Binder variants against a Chryseobacterium four helix bundle protein

The target was a four helix bundle protein from Chryseobacterium.

Target sequence: MFLNLNHYKLDVYQSARELRIECYKILSKIPDHEKFNIIDQIRRASTSVVLNITEGCSRKSELERKRYFEIARGSVVELDSCFDIIIECNYIK

Starting minibinder sequence: SEEEDEELDQMLEYLIYISGGDPEIVAGYKELIAILKEARRKGEDVEEVARELLEESMAHMRKENKKLLYFMDEEFGGNMAEEFEEALEQ

Backbone model:
């Protein structure tokens, strides 16, 4: 539980946690022979979103906050690319 | 059957392992496996049920992605949330 988060930052934090949970559920369908590449990327990127949103929300410096949020943004984009690969490889559907 | 449930239990153990034991992730996995066991007991197509559950998770994940991109567009300017939405429509 993070103390002193305002309502707006709490919503973003909750979204990051929900994203990570859903990413992990998707991992259940990836074949074992692909798991070290794409599974590791999804685990790392989804965790990075949560950690960097949390760190950015705790910073008062605009420069520090922007840096952490930019890392989280990159991880969100990376997750989208990972799921495009999963769809292209027909692991789902 | 007992053997088929054992296979799902083994899958659950693996999924818990890759989660590192995170309580929220573990709870989601237990729910997923329980639904699949019930589907098998009812004689439903377990593969189809699993696919439907996964599609729901992907939709939820993309909803949360959009919220996060929207937040960042407001903080740093841009239209990445809109670009993400347009990419999904292809």
């Amino acid at each position: 539980m993070f103390l002193n988060l305002n309502h707006y930052k709490l919503d973003v934090y909750q979204s990051a946690r929900e994203l990570r949970i859903e990413c992990y559920k998707i991992l259940s369908k990836i074949p074992d022979h692909e798991k070290f590449n794409i599974i590791d990327q999804i685990r790392r990127a989804s965790t990075s979103v949560v950690l960097n949103i949390t760190e950015g929300c705790s910073r008062k410096s605009e420069l520090e906050r922007k840096r952490y949020f930019e890392i989280a943004r990159g991880s969100v984009v990376e997750l989208d690319s990972c799921f495009d690969i999963i769809i292209e490889c027909n692991y789902i559907k | 059957s007992e053997e088929e449930d054992e296979e799902l239990d083994q899958m659950l153990e693996y999924l818990i392992y890759i989660s590192g034991g995170d309580p929220e992730i573990v709870a989601g996995y237990k729910e997923l496996i329980a639904i699949l066991k019930e589907a098998r007991r009812k004689g439903e197509d377990v593969e189809e049920v699993a696919r439907e559950l996964l599609e729901e998770s992907m939709a939820h994940m993309r909803k949360e992605n959009k919220k996060l991109l929207y937040f960042m567009d407001e903080e740093f300017g841009g239209n990445m949330a809109e670009e993400f939405e347009e990419a999904l429509e292809q």

However plausible, all structures and binding effects described here were computed, not measured.

The first variant combined Ile25Tyr and Tyr29Met in binder helix 2. Ile25 had rested against target Arg20, Ile21 and Tyr24, while Tyr29 had touched target Tyr24 and hydrogen-bonded to its backbone. With these mutations, engagement was predicted to be impaired. No reliable placement emerged, so contacts could not explain the result, and the starting design remained the parent.

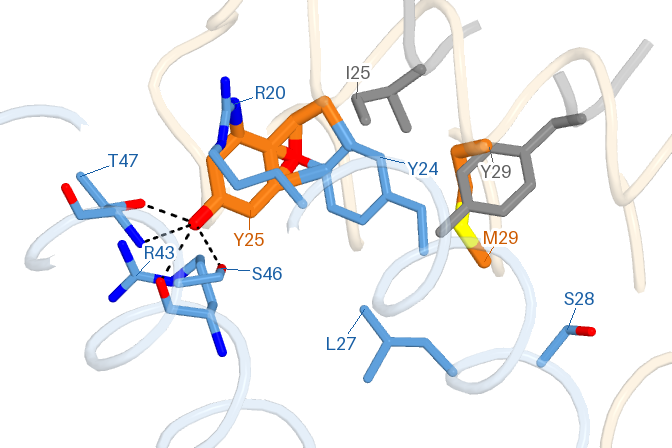
Ile25Tyr and Tyr29Met near target Arg20 and Tyr24, with old side chains gray, new ones orange and target residues blue. Throughout, dashed lines are the polar contacts of just the one model drawn; some don't hold up in repeat predictions, and the text doesn't count them.

Tyr14Asp changed a helix 1 residue that grazed target Lys35 and Ile39, and Phe71Ser removed a helix 3 ring from target Tyr8, Val12 and Phe69. Applied to the parent, the pair was predicted to be detrimental to binding. The binding geometry was uncertain, though lost aromatic packing was a plausible cause.

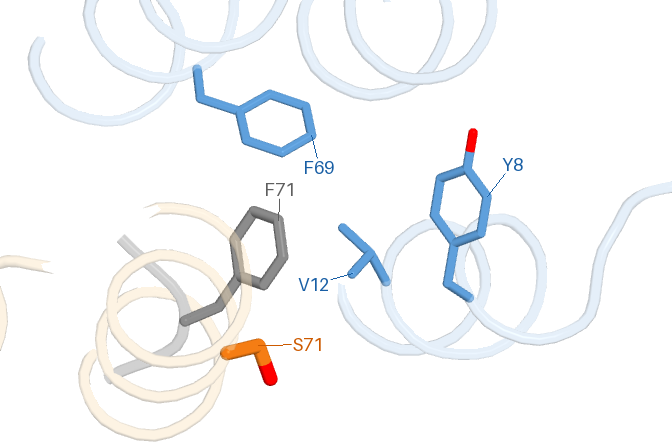
Phe71Ser with target Tyr8, Val12 and Phe69.

Ile25Tyr, again at target Arg20, Ile21 and Tyr24, was next paired with Leu68Val, where helix 3 met target Ser15. Computed binding was lower than the parent's. The binder could not be placed confidently; tyrosine may have been too bulky, but its effect was not isolated.

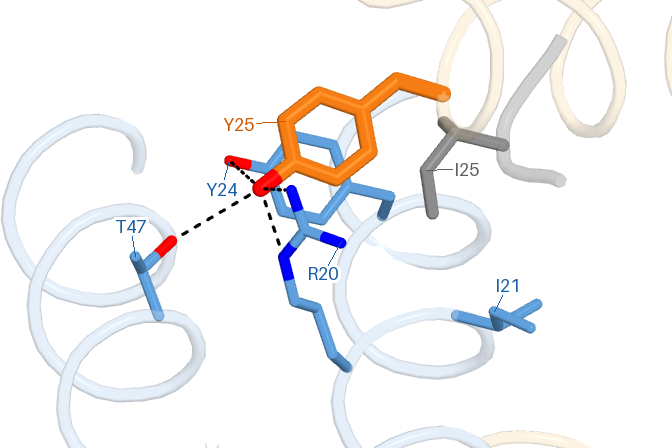
Ile25Tyr with target Arg20, Ile21 and Tyr24.

Arg51Glu and Met72Phe both lay in helix 3, where Arg51 had brushed target Lys93 and Met72 had contacted target Ala72 and Arg73. The prediction flagged this variant as probably far tighter, and it became the parent. Glu51 made no stable contact, whereas Phe72 kept both neighbors and added target Ile53, Phe69 and Val76. Binder Glu31 and Leu32 also engaged target Lys25, although some contacts elsewhere lapsed. The ring probably filled a hydrophobic patch more fully than methionine, but neither mutation was tested alone.

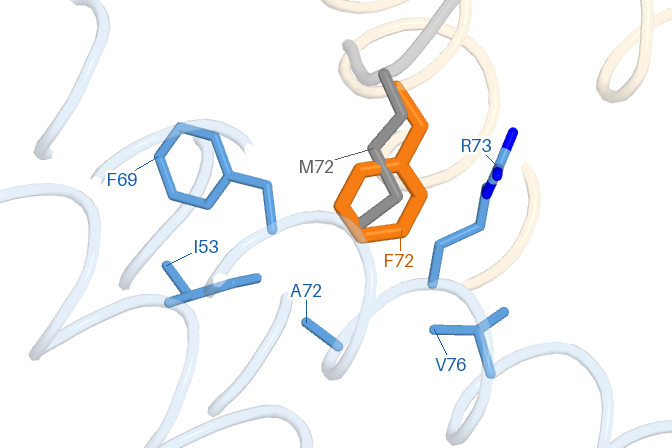
Met72Phe with target Ile53, Phe69, Ala72, Arg73 and Val76.

Phe72Tyr added a hydroxyl to that ring, and Phe76Ser removed the next ring along helix 3, which had covered target Lys66, Phe69, Glu70 and Arg73. The model expected binding to fall sharply. The binder adopted a different pose, with Tyr72 lacking a stable contact and Ser76 only grazing target Arg73. Polar groups seemed poorly suited to this patch, since burying a hydroxyl without a partner is costly.

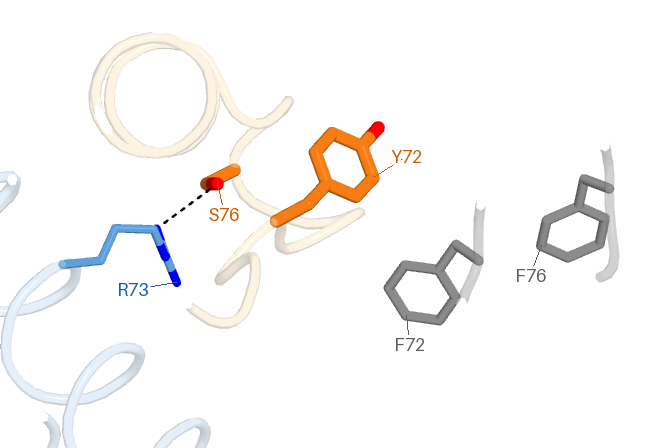
Phe72Tyr and Phe76Ser near target Arg73, with the old binder laid onto the new pose.

Ile25Leu altered the side chain facing target Arg20, Ile21 and Tyr24, and Phe76Tyr the one facing target Lys66, Phe69, Glu70 and Arg73. With both in place, engagement was predicted to be greatly impaired. Leu25 retained its neighbors, but Tyr76 lost target Glu70 and Arg73, and contacts with target Lys25 and Asp32 disappeared. The added hydroxyl or the altered branching may have disturbed how the binder sat.

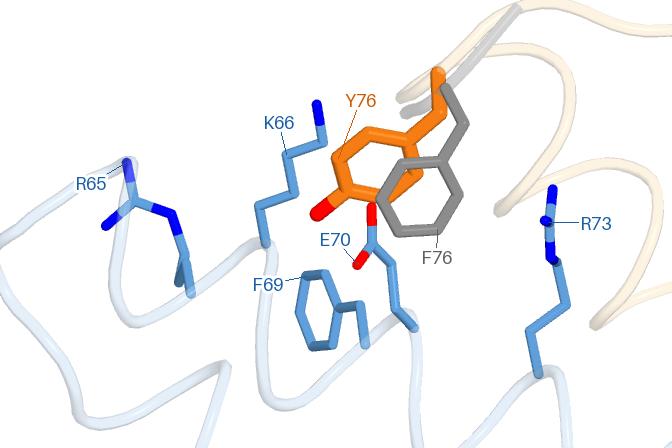
Phe76Tyr with target Lys66, Phe69, Glu70 and Arg73.

Ile25Val shortened the same helix 2 side chain, while Met58Ile replaced a helix 3 residue lying against target Ile26 and Ile87. Applied together, they were predicted to be detrimental to binding. Val25 reached only target Tyr24, and Ile58 touched target Ile26 and Ile92. Valine was probably too short to cover its site, although the change at position 58 may have contributed.

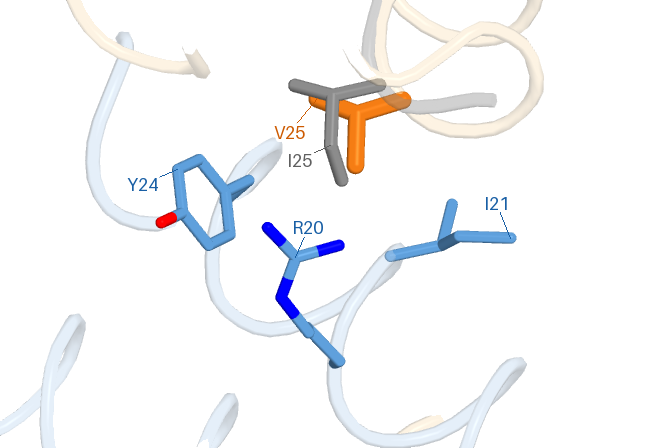
Ile25Val with target Arg20, Ile21 and Tyr24.

Ile25Val was then combined with Asp22Glu, at a binder loop residue that formed a salt bridge with target Arg20. Modelled binding was lower than the parent's. Glu22 kept the bridge, while Val25 again lost target Arg20 and Ile21. The repeated loss suggested that isoleucine's extra carbon supplied useful packing.

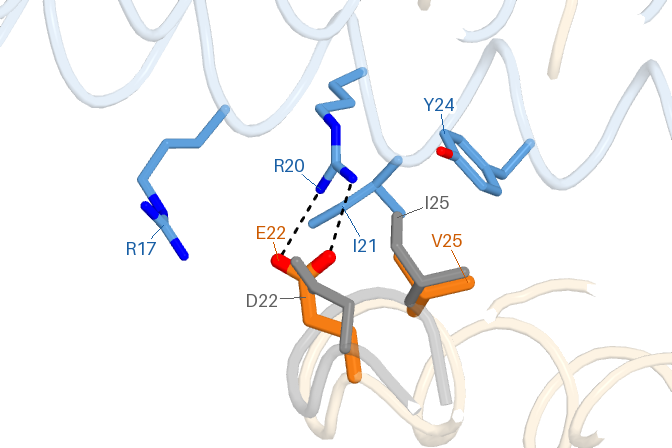
Ile25Val and Asp22Glu with target Arg17, Arg20, Ile21 and Tyr24.

Glu64Arg and Phe71Ile followed in helix 3. Glu64 had hydrogen-bonded to target Ser15 and touched target Leu19 and the like-charged Glu18, while Phe71 had contacted target Tyr8, Val12 and Phe69. The prediction flagged the variant as probably far looser than the parent. Without a dependable pose the cause remained unclear, but reversing the charge near target Glu18 brought no net benefit in this pairing.

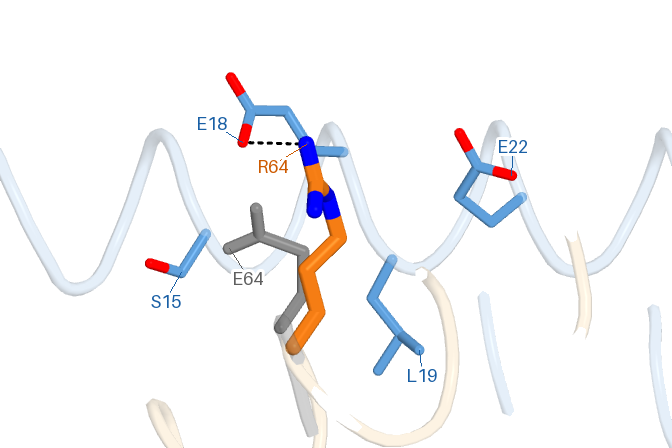
Glu64Arg with target Ser15, Glu18, Leu19 and Glu22.

Another variant joined Ile25Tyr, at target Arg20, Ile21 and Tyr24, to Met61Asn, where helix 3 met target Leu19, Ile26 and Phe83. The model expected binding to fall steeply. It found no convincing placement; a short polar amide probably suited those nonpolar neighbors poorly, adding to any crowding by tyrosine.

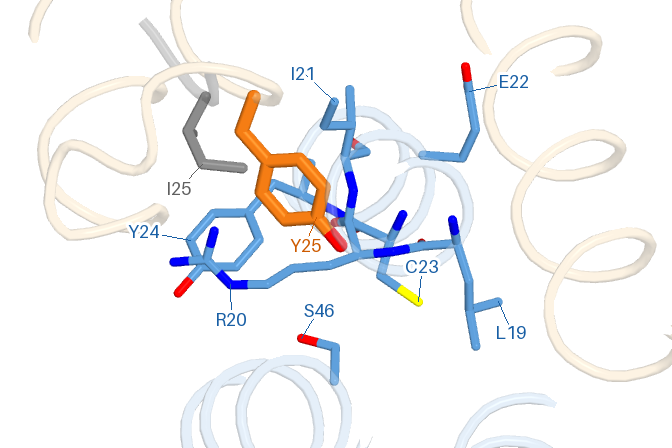
Ile25Tyr near target Arg20, Ile21 and Tyr24, with the variant laid onto the earlier design's pose.

Glu24Ile replaced a helix 2 residue that formed a salt bridge with target Arg17 and touched target Ile21, and Lys67Ile a helix 3 residue that skimmed target Ser15. With these mutations, engagement was predicted to be severely impaired. The pose was unresolved, but isoleucine cannot form the salt bridge, which may have accounted for part of the loss.

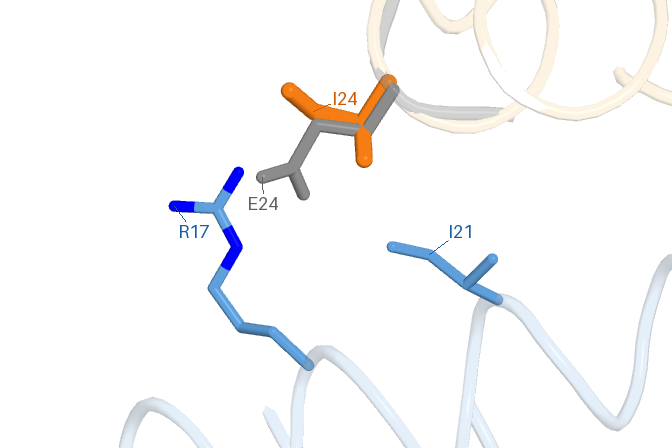
Glu24Ile with target Arg17 and Ile21.

Glu24Leu changed that same partner of target Arg17, while Glu64Ser shortened the residue spanning target Ser15, Glu18 and Leu19. Applied to the parent, they were predicted to be detrimental to binding. Leu24 scarcely reached target Arg17, and Ser64 kept only target Leu19. Losing the salt bridge and the hydrogen bond to target Ser15 probably outweighed any relief from charge repulsion.

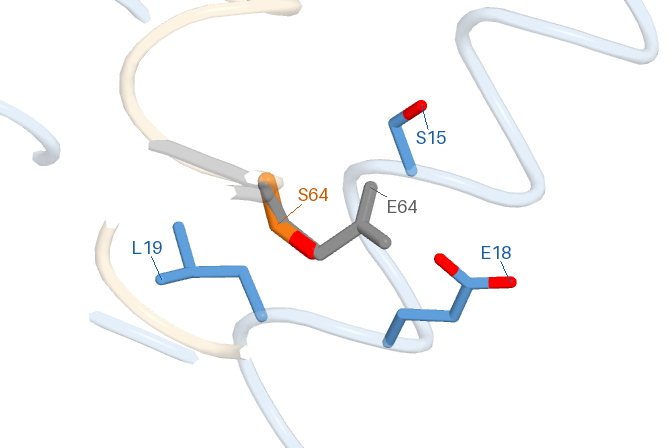
Glu64Ser with target Ser15, Glu18 and Leu19.

Asn65Met in helix 3 was paired with Phe84Tyr in helix 4. Asn65 had lightly touched target Leu19, Val76 and Asp80, and Phe84 had leaned on target Asp80. Predicted binding was much higher, and this variant became the parent. Met65 packed against the residues that asparagine had only approached, while Tyr84 kept the existing contact. The longer nonpolar side chain at position 65 plausibly filled a gap, although the two contributions could not be separated.

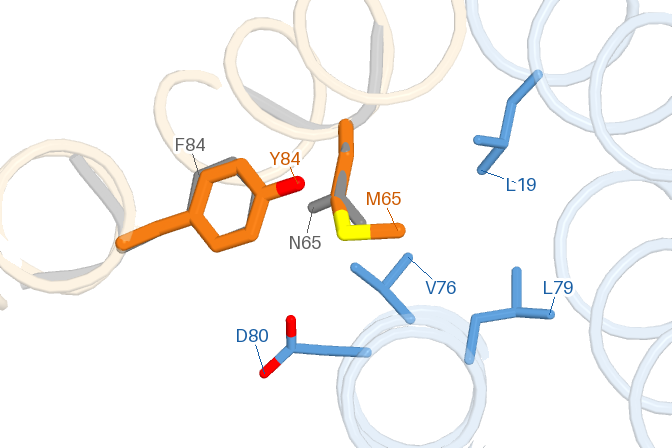
Asn65Met and Phe84Tyr with target Leu19, Val76, Leu79 and Asp80.

Glu64Ser, at target Ser15, Glu18 and Leu19, was next combined with Phe72Lys, at the patch around target Ile53, Phe69 and Val76. The prediction flagged this pair as probably far looser than the new parent. The pose shifted, Lys72 held no stable contact, Ser64 kept only target Leu19, and binder His60 lost its hydrogen bonds to target Glu18 and Glu22. A charged side chain was likely a poor substitute for the hydrophobic ring.

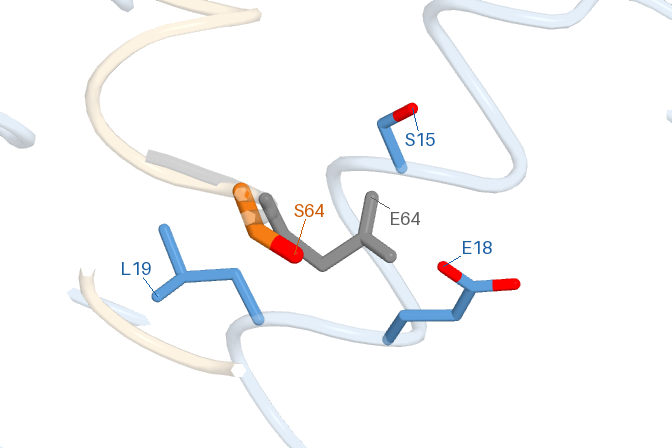
Glu64Ser beside target Ser15, Glu18 and Leu19.

Leu15Pro and Ser19Met altered helix 1, where Leu15 had contacted target Ser28 and Ser19 had grazed target Tyr24. The model expected binding to fall. Met19 settled against target Tyr24, but Pro15 made no lasting contact. Proline, which lacks a backbone amide hydrogen, may also have destabilized the helix.

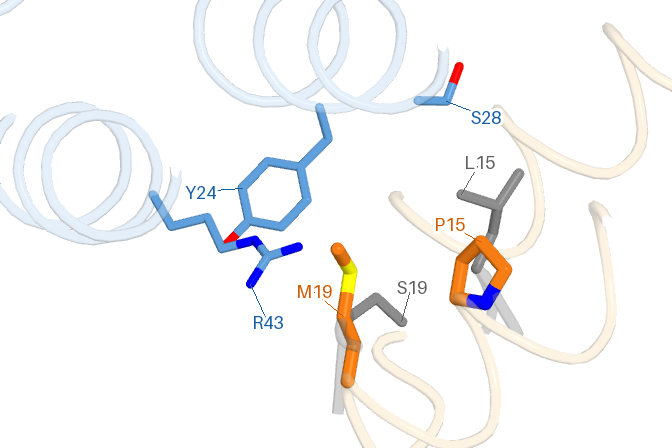
Ser19Met and Leu15Pro with target Tyr24, Ser28 and Arg43.

Met58Asp replaced a residue that now lay against target Ile26 and Ile92, and Glu64Asp shortened the hydrogen-bond partner of target Ser15. With both mutations, engagement was predicted to be impaired. Asp58 hardly reached target Ile26, while Asp64 still touched target Ser15 and Leu19 but lost the hydrogen bond and stayed near target Glu18. Binder His60 also lost its hydrogen bonds. Aspartate seemed too short at either position, and too polar for position 58.

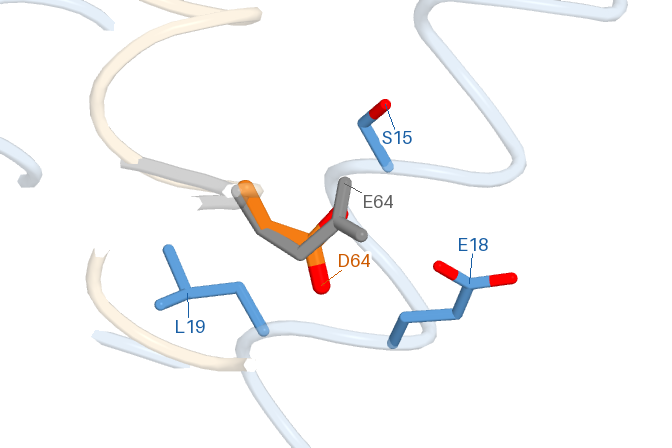
Glu64Asp with target Ser15, Glu18 and Leu19.

Met58Val, at target Ile26 and Ile92, was paired with Met65Trp, at target Leu19, Val76 and Asp80. Applied to the parent, they were predicted to be detrimental to binding. Trp65 added target Leu79 and Phe83, but Val58 lost target Ile92, and binder Leu69 and Phe72 lost target Val76 and Phe69, respectively. The large ring may have displaced its neighbors, or valine may have left its site underfilled.

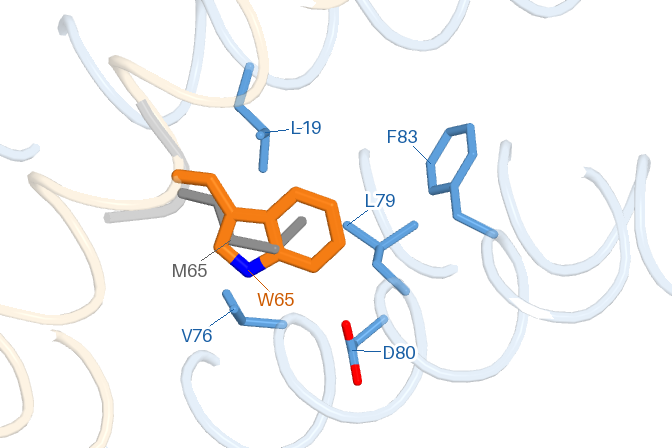
Met65Trp with target Leu19, Val76, Leu79, Asp80 and Phe83.

The best design overall carried Arg51Glu, Asn65Met, Met72Phe and Phe84Tyr. Its interface was modelled confidently, and its predicted binding was far better than that of the starting design.

Final sequence: SEEEDEELDQMLEYLIYISGGDPEIVAGYKELIAILKEARRKGEDVEEVAEELLEESMAHMRKEMKKLLYFFDEEFGGNMAEEYEEALEQ

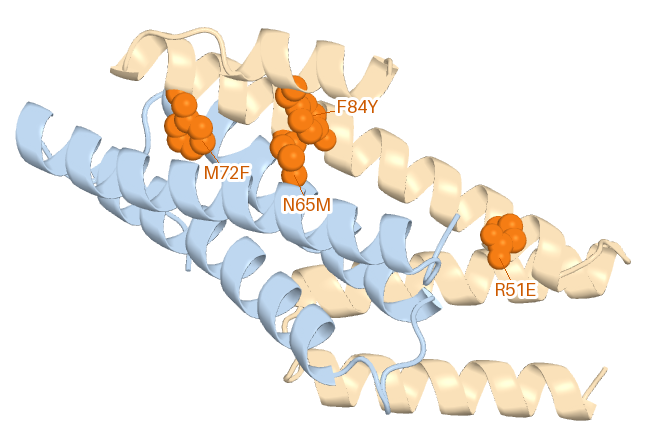
The whole final complex, with the target pale blue, the binder pale orange and side chains that differ from the start as orange spheres.

The predictions favored a hydrophobic face along binder helix 3. It placed Phe72 on the patch around target Ile53, Phe69 and Val76, flanked by Phe71 and Phe76, and spread flexible Met58, Met61 and Met65 across target Leu19, Ile26, Val76, Phe83 and Ile92. In helix 2, Ile25 covered target Arg20, Ile21 and Tyr24, and no variant replacing it ranked as well as its parent. Polar contacts complemented this packing in the final model: binder Asp22, Glu24 and Glu31 paired with target Arg20, Arg17 and Lys25, respectively, binder Glu47 and Glu51 paired with target Lys29, and binder Glu64 hydrogen-bonded to target Ser15.

Because mutations came in pairs, preferences at single positions remained inferences. Within that limit, the predictions favored keeping glutamate at binder positions 24 and 64 and filling nonpolar sites with side chains of matching size. They argued against polar or charged replacements at binder positions 58, 61, 71, 72 and 76, shorter branched residues at 58, tryptophan at 65 and proline within helix 1.